Fitting an Antibody to an Aha1-like Domain

A surface that mixes hydrophobic patches with charges of both signs poses a chemical problem: a binder must cover the nonpolar parts without stranding a charge away from water or a partner. This site, on an Activator of Hsp90 ATPase homologue 1/2-like C-terminal domain-containing protein from Alphaproteobacteria, presented such a mixture across strands, loops and a helix. All structures and binding outcomes here were computed, not measured.

Target sequence: MSDLQLKRVFPVSPEKLFAWVTTPDKLLKWWGPEGVHIPEHNLNLSRTGPWYSIMQNRDGQRFHVSGQVTHVDGPISVGFTWAWHDEVGTRGAESHVTFTIAATEDGAMLLIDHRDLDGSDTAARHEQGWTSTLRKLEAQLAELT

Starting antibody Fv: VH: EVQLVESGGGLIQPGGSLRLSCAASGLTLENKFLHWVRQAPGKGLEWVSVLMVLGFINYADSVKGRFTISRNNSKNTLYLQMNSLRAEDTAIYYCAREKRYGLDSWGQGTLVTVSS VL: DIQMTQSPSSVSASVGDRVTITCRASQGISNRLAWYQQKPGKAPQLLIYAASKLQSGVPPRFSGSGSGTDFTLTITSLQPEDFASYYCQQSWIVDRLTFGGGTKVEIK

Computed backbone of the complex, before any changes:
């Protein structure tokens, strides 16, 4: 199993960043890579329990991901499981994501730790996806300042 | 008033080791983004290493495995331990603090020369 | 690594001239770009952070613009103290910074 880590700094408080990465109305503004929208979901990372999202690209293709929120330690950390469903609806290999937030001098750092990805090619594709997703989060937080 | 002062540079043979220090005043180094940046004679700036909040660390590929960044909070001093030195490590080494996406405080630099 | 391609490598100019320096990132870096000035024998000094924001004490003749992959530093009326080397630097990858190759601004 392979791991990836991404770190980004945002000019907002740790509490504000935590709300933006956990609450449903804020998650929906940035969840998924650039060019993707979320037609169906029950996204909520602010409490333990199940979550899912259906991501839809510009060509209309749908991608289903689901998991369980396994811990919430606001405003510091949230963890959840992650698995893609195939075209016939079978849930694939499970991986684990942790968002960790640390205060910085002028804002907060988000650490995304995605563990138990199957192989280095899978980790690289998820890193690309998270990087694209984080550009959307940056745009959202820049609009608020 | 922030001041960063590097020391510990000098002449060393290839394969040798050297420890650089960066003493800070007017700034507490704990829980800051702290960098080493180097500049070979007549060349541009090259990033070397970072120490981040929560103690996360990274290195440029060219120094990974040979250099170690660390900090002593009670002495308010950042360090760069350089092992297995090579001629291409010859440079002025700067320490710097990052704030809001910029290295806003720099030391004056200390010269490291690696030659036989 | 994110490649930062800076141009020109040097420019000869006179006092009062407008000087434009460009920096291109190999992938999108949002506004996470800084510009530095370095005079001979001195450490670099931060001019611009977040692509367009002036560091405290920097004269308003300096300006930065751009986002994504293409960025510009402009000096609108070159002064004698502006003859120096200039570097761009990305911090989108917060634990792997990269610098441009530099631009030397010289007296014509």
């Amino acid at each position: 199993m392979s791991d990836l880590q991404l770190k980004r700094v945002f000019p907002v408080s740790p509490e504000k960043l935590f709300a933006w990465v956990t609450t449903p109305d804020k998650l929906l503004k940035w969840w998924g890579p650039e060019g993707v929208h979320i037609p169906e979901h029950n996204l909520n990372l602010s409490r333990t329990g199940p979550w899912y999202s259906i991501m839809q690209n510009r060509d209309g293709q749908r991608f289903h991901v689901s998991g369980q929120v396994t811990h919430v330690d606001g405003p510091i950390s949230v963890g959840f499981t992650w698995a893609w469903h195939d075209e016939v609806g079978t849930r694939g290999a499970e991986s684990h994501v942790t968002f960790t937030i640390a205060a910085t001098e002028d804002g907060a750092m988000l650490l995304i730790d995605h563990r138990d990805l199957d192989g280095s090619d899978t980790a690289a594709r998820h890193e690309q996806g998270w990087t694209s997703t984080l550009r959307k989060l940056e745009a959202q937080l820049a609009e608020l300042t | 008033e922030v001041q960063l002062v590097e020391s510990g540079g000098g002449l060393i043979q290839p394969g040798g080791s050297l420890r650089l220090s960066c003493a800070a005043s007017g700034l507490t180094l704990e829980n800051k983004f702290l960098h080493w940046v180097r500049q070979a004679p007549g060349k541009g700036l090259e990033w070397v290493s970072v120490l981040m909040v929560l103690g996360f660390i990274n290195y440029a590929d060219s120094v990974k495995g040979r250099f170690t960044i660390s900090r002593n909070n009670s002495k308010n001093t950042l360090y760069l331990q350089m092992n297995s030195l090579r001629a291409e490590d010859t440079a002025i080494y700067y320490c710097a603090r990052e704030k809001r996406y910029g290295l806003d405080s720099w030391g004056q630099g200390t010269l490291v020369t690696v030659s036989s | 690594d994110i490649q930062m391609t800076q141009s020109p490598s040097s420019v000869s100019a006179s006092v009062g001239d407008r000087v434009t320096i460009t920096c291109r990132a190999s992938q999108g870096i949002s506004n996470r770009l800084a510009w530095y000035q370095q005079k001979p024998g001195k450490a670099p000094q931060l001019l611009i952070y977040a692509a367009s924001k002036l560091q405290s004490g920097v004269p308003p003749r300096f300006s930065g613009s751009g986002s994504g992959t293409d960025f510009t530093l402009t000096i609108t009326s070159l002064q004698p103290e502006d003859f120096a080397s200039y570097y761009c630097q990305q911090s989108w990858i917060v634990d792997r910074l990269t610098f441009g190759g530099g631009t030397k601004v010289e007296i014509k």

Antibody residues are marked HC (heavy chain) or LC (light chain) and numbered sequentially along each chain; unmarked residues belong to the target. Each mutant carried one swap and was compared with the incumbent, the best design so far.

Compared with the starting design, the mutant carrying HC K99W showed a large loss of predicted affinity. The lysine, in CDR-H3, had rested against the acidic loop residues E105 and D106. The mutant could not be placed reliably, but removing a positive charge beside these carboxylates was a plausible cause.

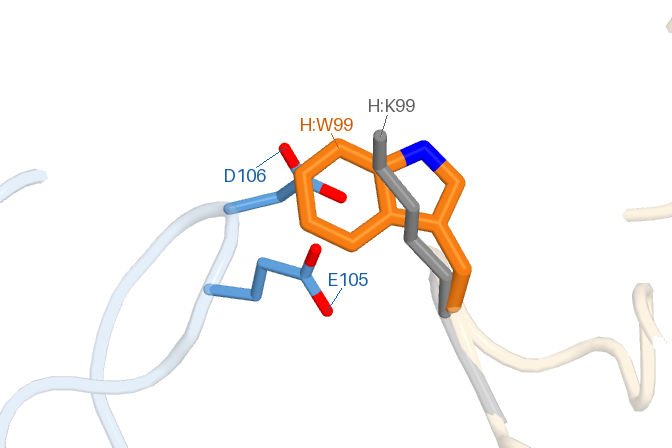
HC K99W near E105 and D106, with the mutant laid onto the earlier pose (old side chain gray, new one orange, target residues blue). Each close-up shows one of several predicted models, with close polar atoms joined by dashes; the text follows the consensus of the predictions, so the two can differ.

The swap LC R32Y, in CDR-L1, hurt predicted binding badly. The arginine had formed a hydrogen bond to the backbone of V9 and a salt bridge with E138, linking a strand to the helix. Neutral tyrosine could not supply that charge pairing, which may explain why no dependable pose emerged.

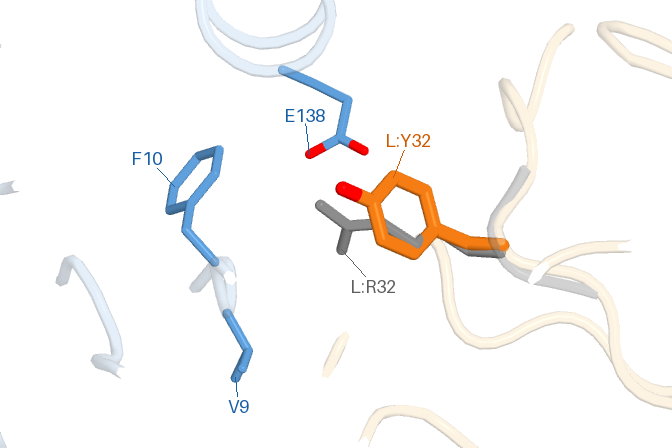
LC R32Y near V9, F10 and E138, with the mutant laid onto the earlier pose.

Modelled binding after HC F33Y moved sharply downward. This CDR-H1 phenylalanine had lain against V9 and T104. The mutant's position was uncertain, though the added hydroxyl may have been hard to accommodate on a largely nonpolar patch.

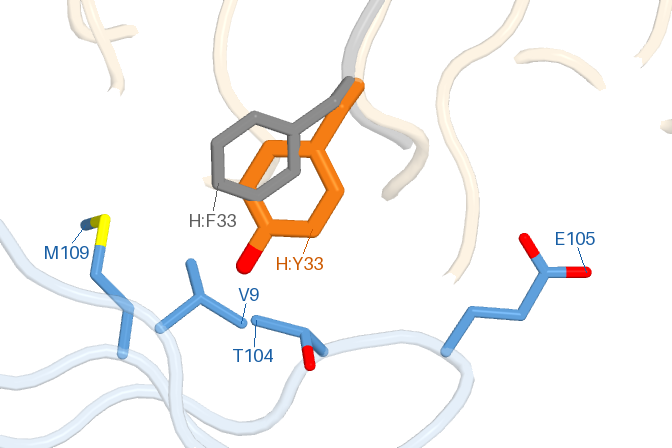
HC F33Y near V9, T104, E105 and M109, with the mutant laid onto the earlier pose.

HC E98F left the predicted hold on the target tighter, and this mutant became the incumbent. The CDR-H3 glutamate had made no lasting contact, and the phenylalanine only grazed V9 and E105. Elsewhere, LC D95 settled against K7 while HC V53 lost touch with T104. These changes explained little; removing a negative charge near the acidic loop may have helped.

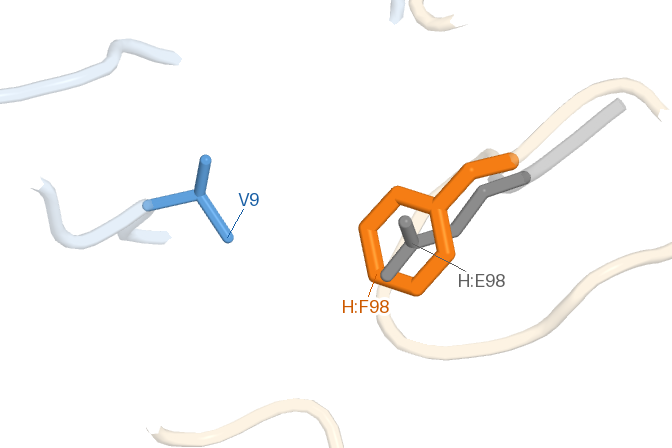
HC E98F beside V9.

The computed outcome for LC W92Y was a large loss. The CDR-L3 tryptophan had made a backbone hydrogen bond to R8 and nestled among R8, L134, R135 and E138. Tyrosine merely brushed R8, T131, R135 and E138, suggesting that its smaller ring filled the space poorly. LC S30 also lost its contact with E138, and HC K99 its packing against D106.

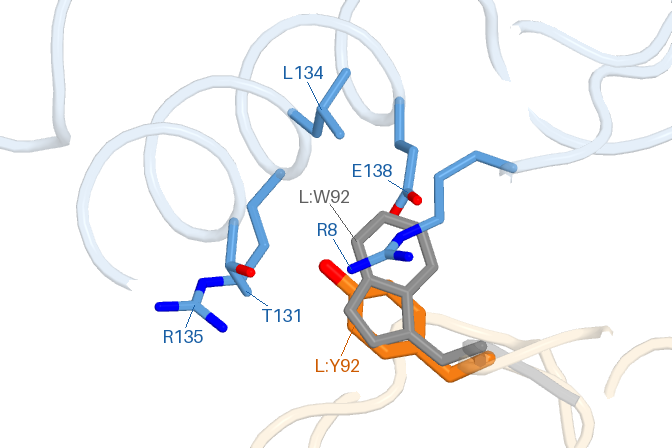
LC W92Y among R8, T131, L134, R135 and E138.

When introduced into the incumbent, HC F33W severely impaired predicted binding. Phenylalanine here touched V9, T104 and M109. Tryptophan kept V9 and M109 but lost T104, and HC R100 parted from D106. The larger ring apparently fitted this patch less well.

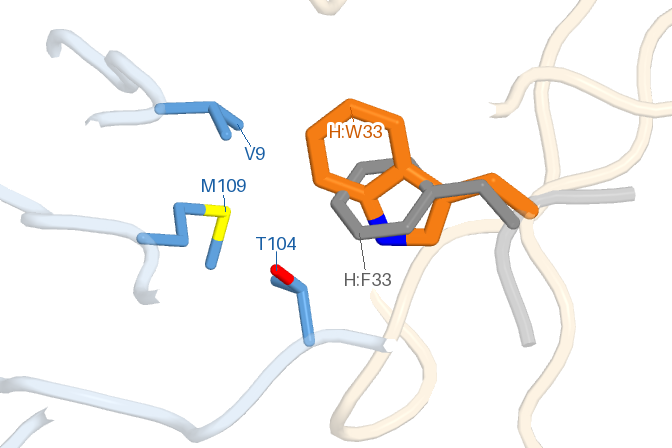
HC F33W near V9, T104 and M109.

Against the incumbent, the HC F33N mutant showed a steep fall in expected affinity. Small, polar asparagine kept none of the ring's contacts, probably leaving the nonpolar patch poorly covered. HC M52 also came away from K7, and HC R100 from D106.

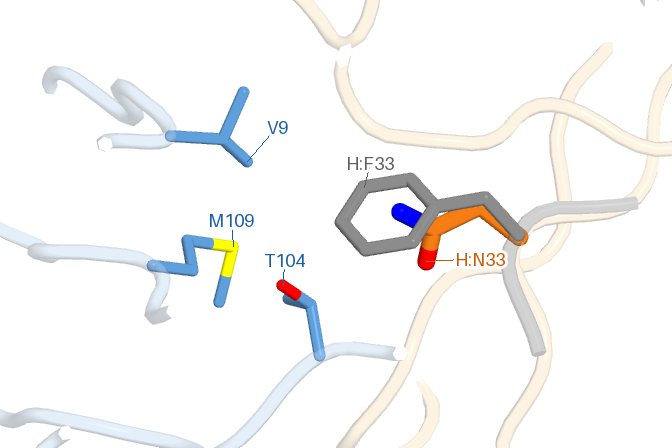
HC F33N near V9, T104 and M109.

HC F56Y, in CDR-H2, did great harm to modelled binding. The phenylalanine had leaned on K7 and L111 in the strands. No trustworthy pose was found for the mutant, so a poorly tolerated hydroxyl on this hydrophobic surface remained only a likely explanation.

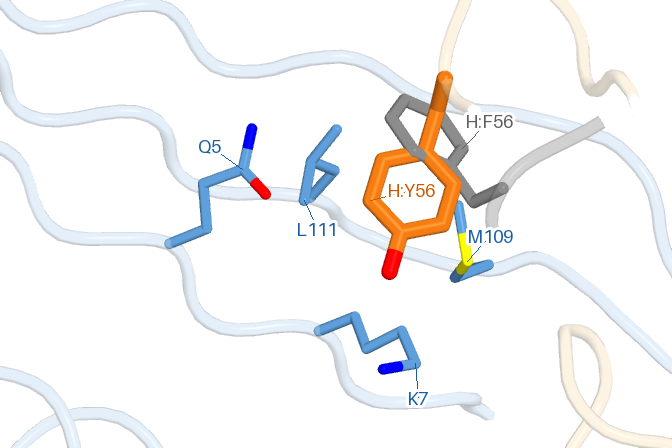
HC F56Y near Q5, K7, M109 and L111.

Predicted binding after HC F33V moved downward. Valine was nonpolar but seemingly too short, making no stable contact. HC F56 gained M109 and LC W92 gained T131, but HC M52, HC R100 and HC Y101 lost K7, D106 and V9, respectively. The drop was milder than with tyrosine, tryptophan or asparagine, suggesting that both nonpolar character and size mattered here.

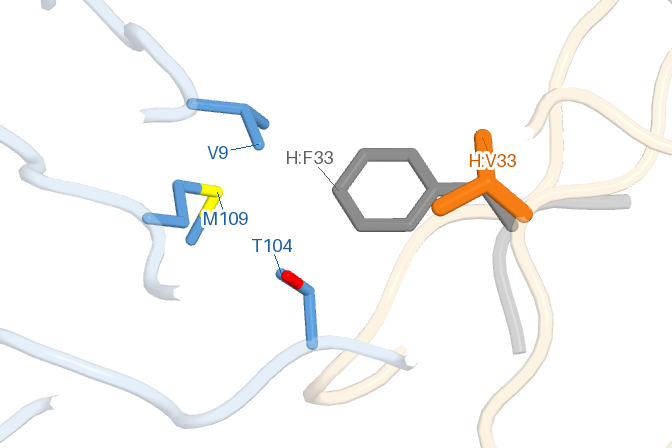
HC F33V near V9, T104 and M109.

HC Y101F tightened the computed hold, and the mutant replaced the incumbent, carrying HC E98F with it. Both rings lay against V9 and P11 from CDR-H3, and a backbone hydrogen bond from LC G28 to R135 disappeared. With no contact added, the benefit may have come from shedding a hydroxyl beside nonpolar side chains.

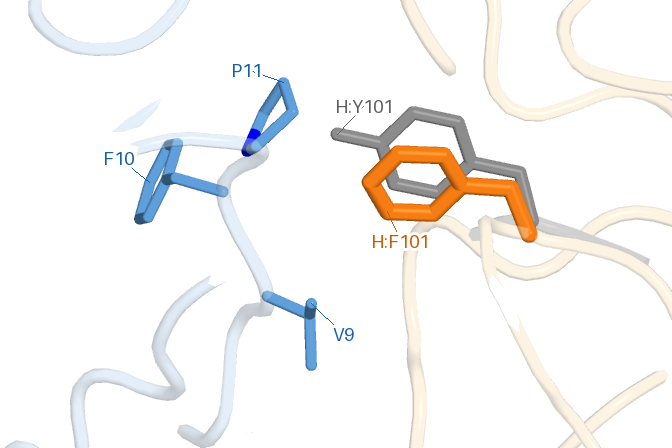
HC Y101F near V9, F10 and P11.

The predicted outcome for HC K99W, now made in this new incumbent, was a heavy loss. The lysine had lain against E105 and formed a salt bridge with it, whereas tryptophan found no consistent partner. Aromatic bulk seemed a poor substitute for the charge.

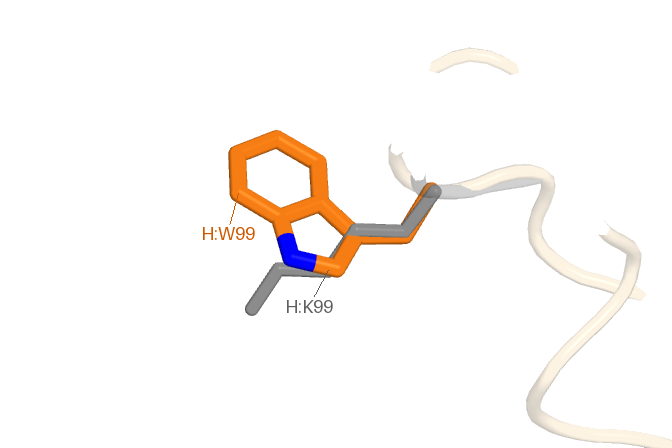
HC K99W, with the old binder laid onto the new pose and no target residue close enough to be drawn.

Introducing LC W92D greatly impaired modelled binding. The tryptophan had contacted R8, F10, L134, R135 and E138. Aspartate formed a salt bridge with R8 but sat close to the like charge of E138. The pose shifted, separating HC F101 from P11 and LC S30 from E138. The new ion pair apparently could not offset repulsion and lost packing.

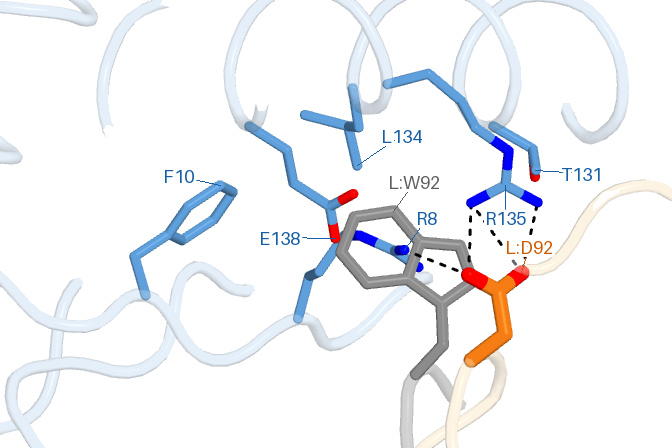
LC W92D among R8, F10, T131, L134, R135 and E138.

Relative to the incumbent, the LC W92H mutant showed a loss of predicted affinity. Histidine lay against R8, bonded to it through the backbone and hydrogen-bonded to E138, but abandoned F10, L134 and R135. LC R32 traded its salt bridge with E138 for simple packing, and the HC K99 salt bridge moved from E105 to D106. Histidine's polar contacts may have softened the cost of a smaller ring.

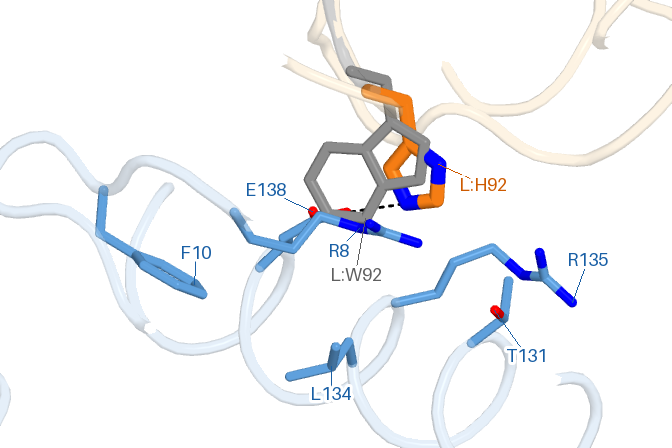
LC W92H among R8, F10, T131, L134, R135 and E138.

LC W92R hurt computed binding severely. Arginine touched R8 and E138 and formed a salt bridge with the latter, but placed its positive charge beside that of R8. This mirrored the aspartate mutant: either charge met a partner and a like charge, and neither retained the contacts with F10, L134 and R135.

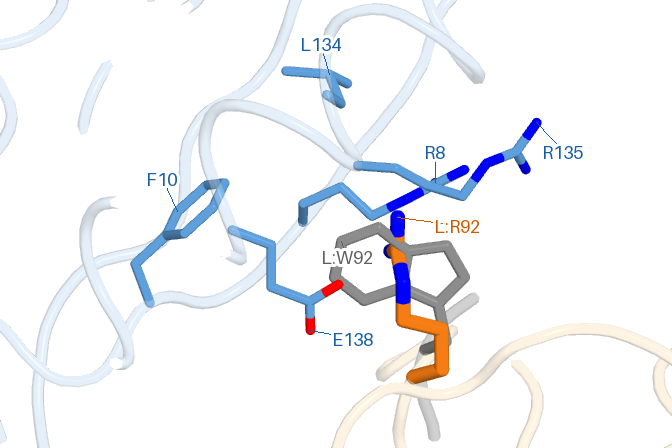
LC W92R among R8, F10, L134, R135 and E138.

In the model, binding after LC N31Q moved downward. The CDR-L1 asparagine had only skimmed E138, and the longer glutamine made no persistent contact, although LC G28 regained its backbone hydrogen bond to R135. These small changes did not clearly account for the decline.

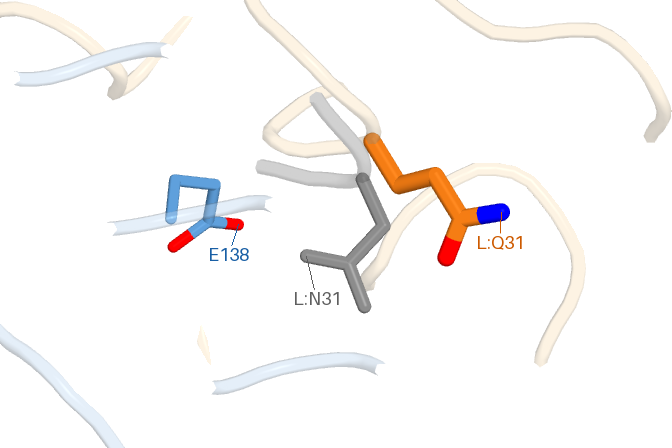
LC N31Q near E138.

LC S30V left the predicted hold tighter, and this mutant became the incumbent. The CDR-L1 serine had touched and hydrogen-bonded to E138. Valine gave up that bond but rested against both R135 and E138, probably using the nonpolar stems of their side chains. LC R32 also packed closer to E138, and the LC G28 backbone bond to R135 returned.

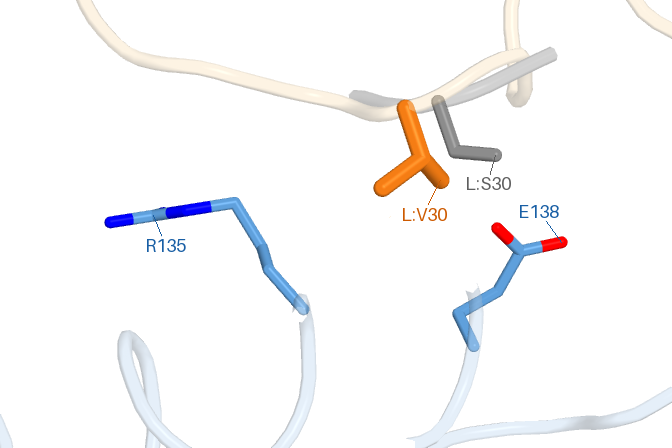
LC S30V beside R135 and E138.

The modelled outcome for HC K99W in this background was a large loss. The lysine had formed salt bridges with both E105 and D106, while tryptophan instead met Q5 on a strand. HC F33 lost V9, LC R32 lost its packing against E138, and LC W92 lost F10. Removing this charge appeared to unsettle both chains.

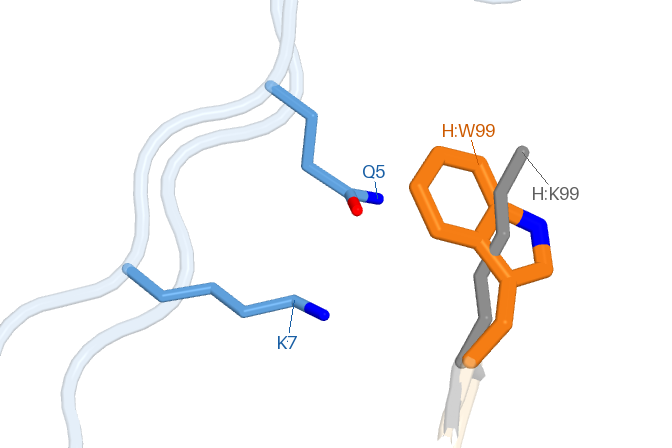
HC K99W near Q5 and K7, with the old binder laid onto the new pose.

The best design combined HC E98F, HC Y101F and LC S30V. Its predicted binding was far better than that of the starting design, and its interface was modelled with confidence.

Final sequence: VH: EVQLVESGGGLIQPGGSLRLSCAASGLTLENKFLHWVRQAPGKGLEWVSVLMVLGFINYADSVKGRFTISRNNSKNTLYLQMNSLRAEDTAIYYCARFKRFGLDSWGQGTLVTVSS VL: DIQMTQSPSSVSASVGDRVTITCRASQGIVNRLAWYQQKPGKAPQLLIYAASKLQSGVPPRFSGSGSGTDFTLTITSLQPEDFASYYCQQSWIVDRLTFGGGTKVEIK

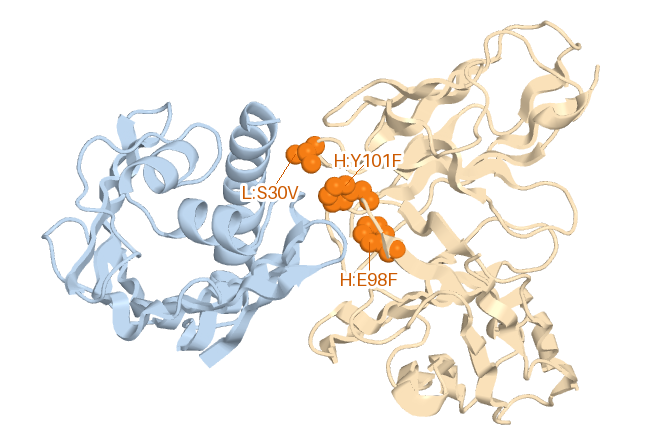
The final complex, with the target pale blue, the binder pale orange and the side chains that differ from the start as orange spheres.

The predictions favored nonpolar rings of the right size over the strands and neighbouring P11: phenylalanine at HC 33 for V9, T104 and M109, at HC 56 for K7 and L111, and at HC 101 for V9 and P11. Tyrosine did worse at each position. Between R8 and the helix they favored the broad, neutral tryptophan at LC 92, with a small hydrophobic valine nearby at LC 30.

Around this packing, they favored positive partners for the target's acids: lysine at HC 99 for E105 and D106, and arginine at LC 32 for E138. Salt bridges from HC R97 to E105 and from LC D95 to K7 were also present, though those positions were never varied. The choices to avoid were aromatics in place of HC K99 or LC R32, a larger or smaller residue at HC 33, a charge or smaller ring at LC 92, glutamine at LC 31, and glutamate rather than phenylalanine at HC 98.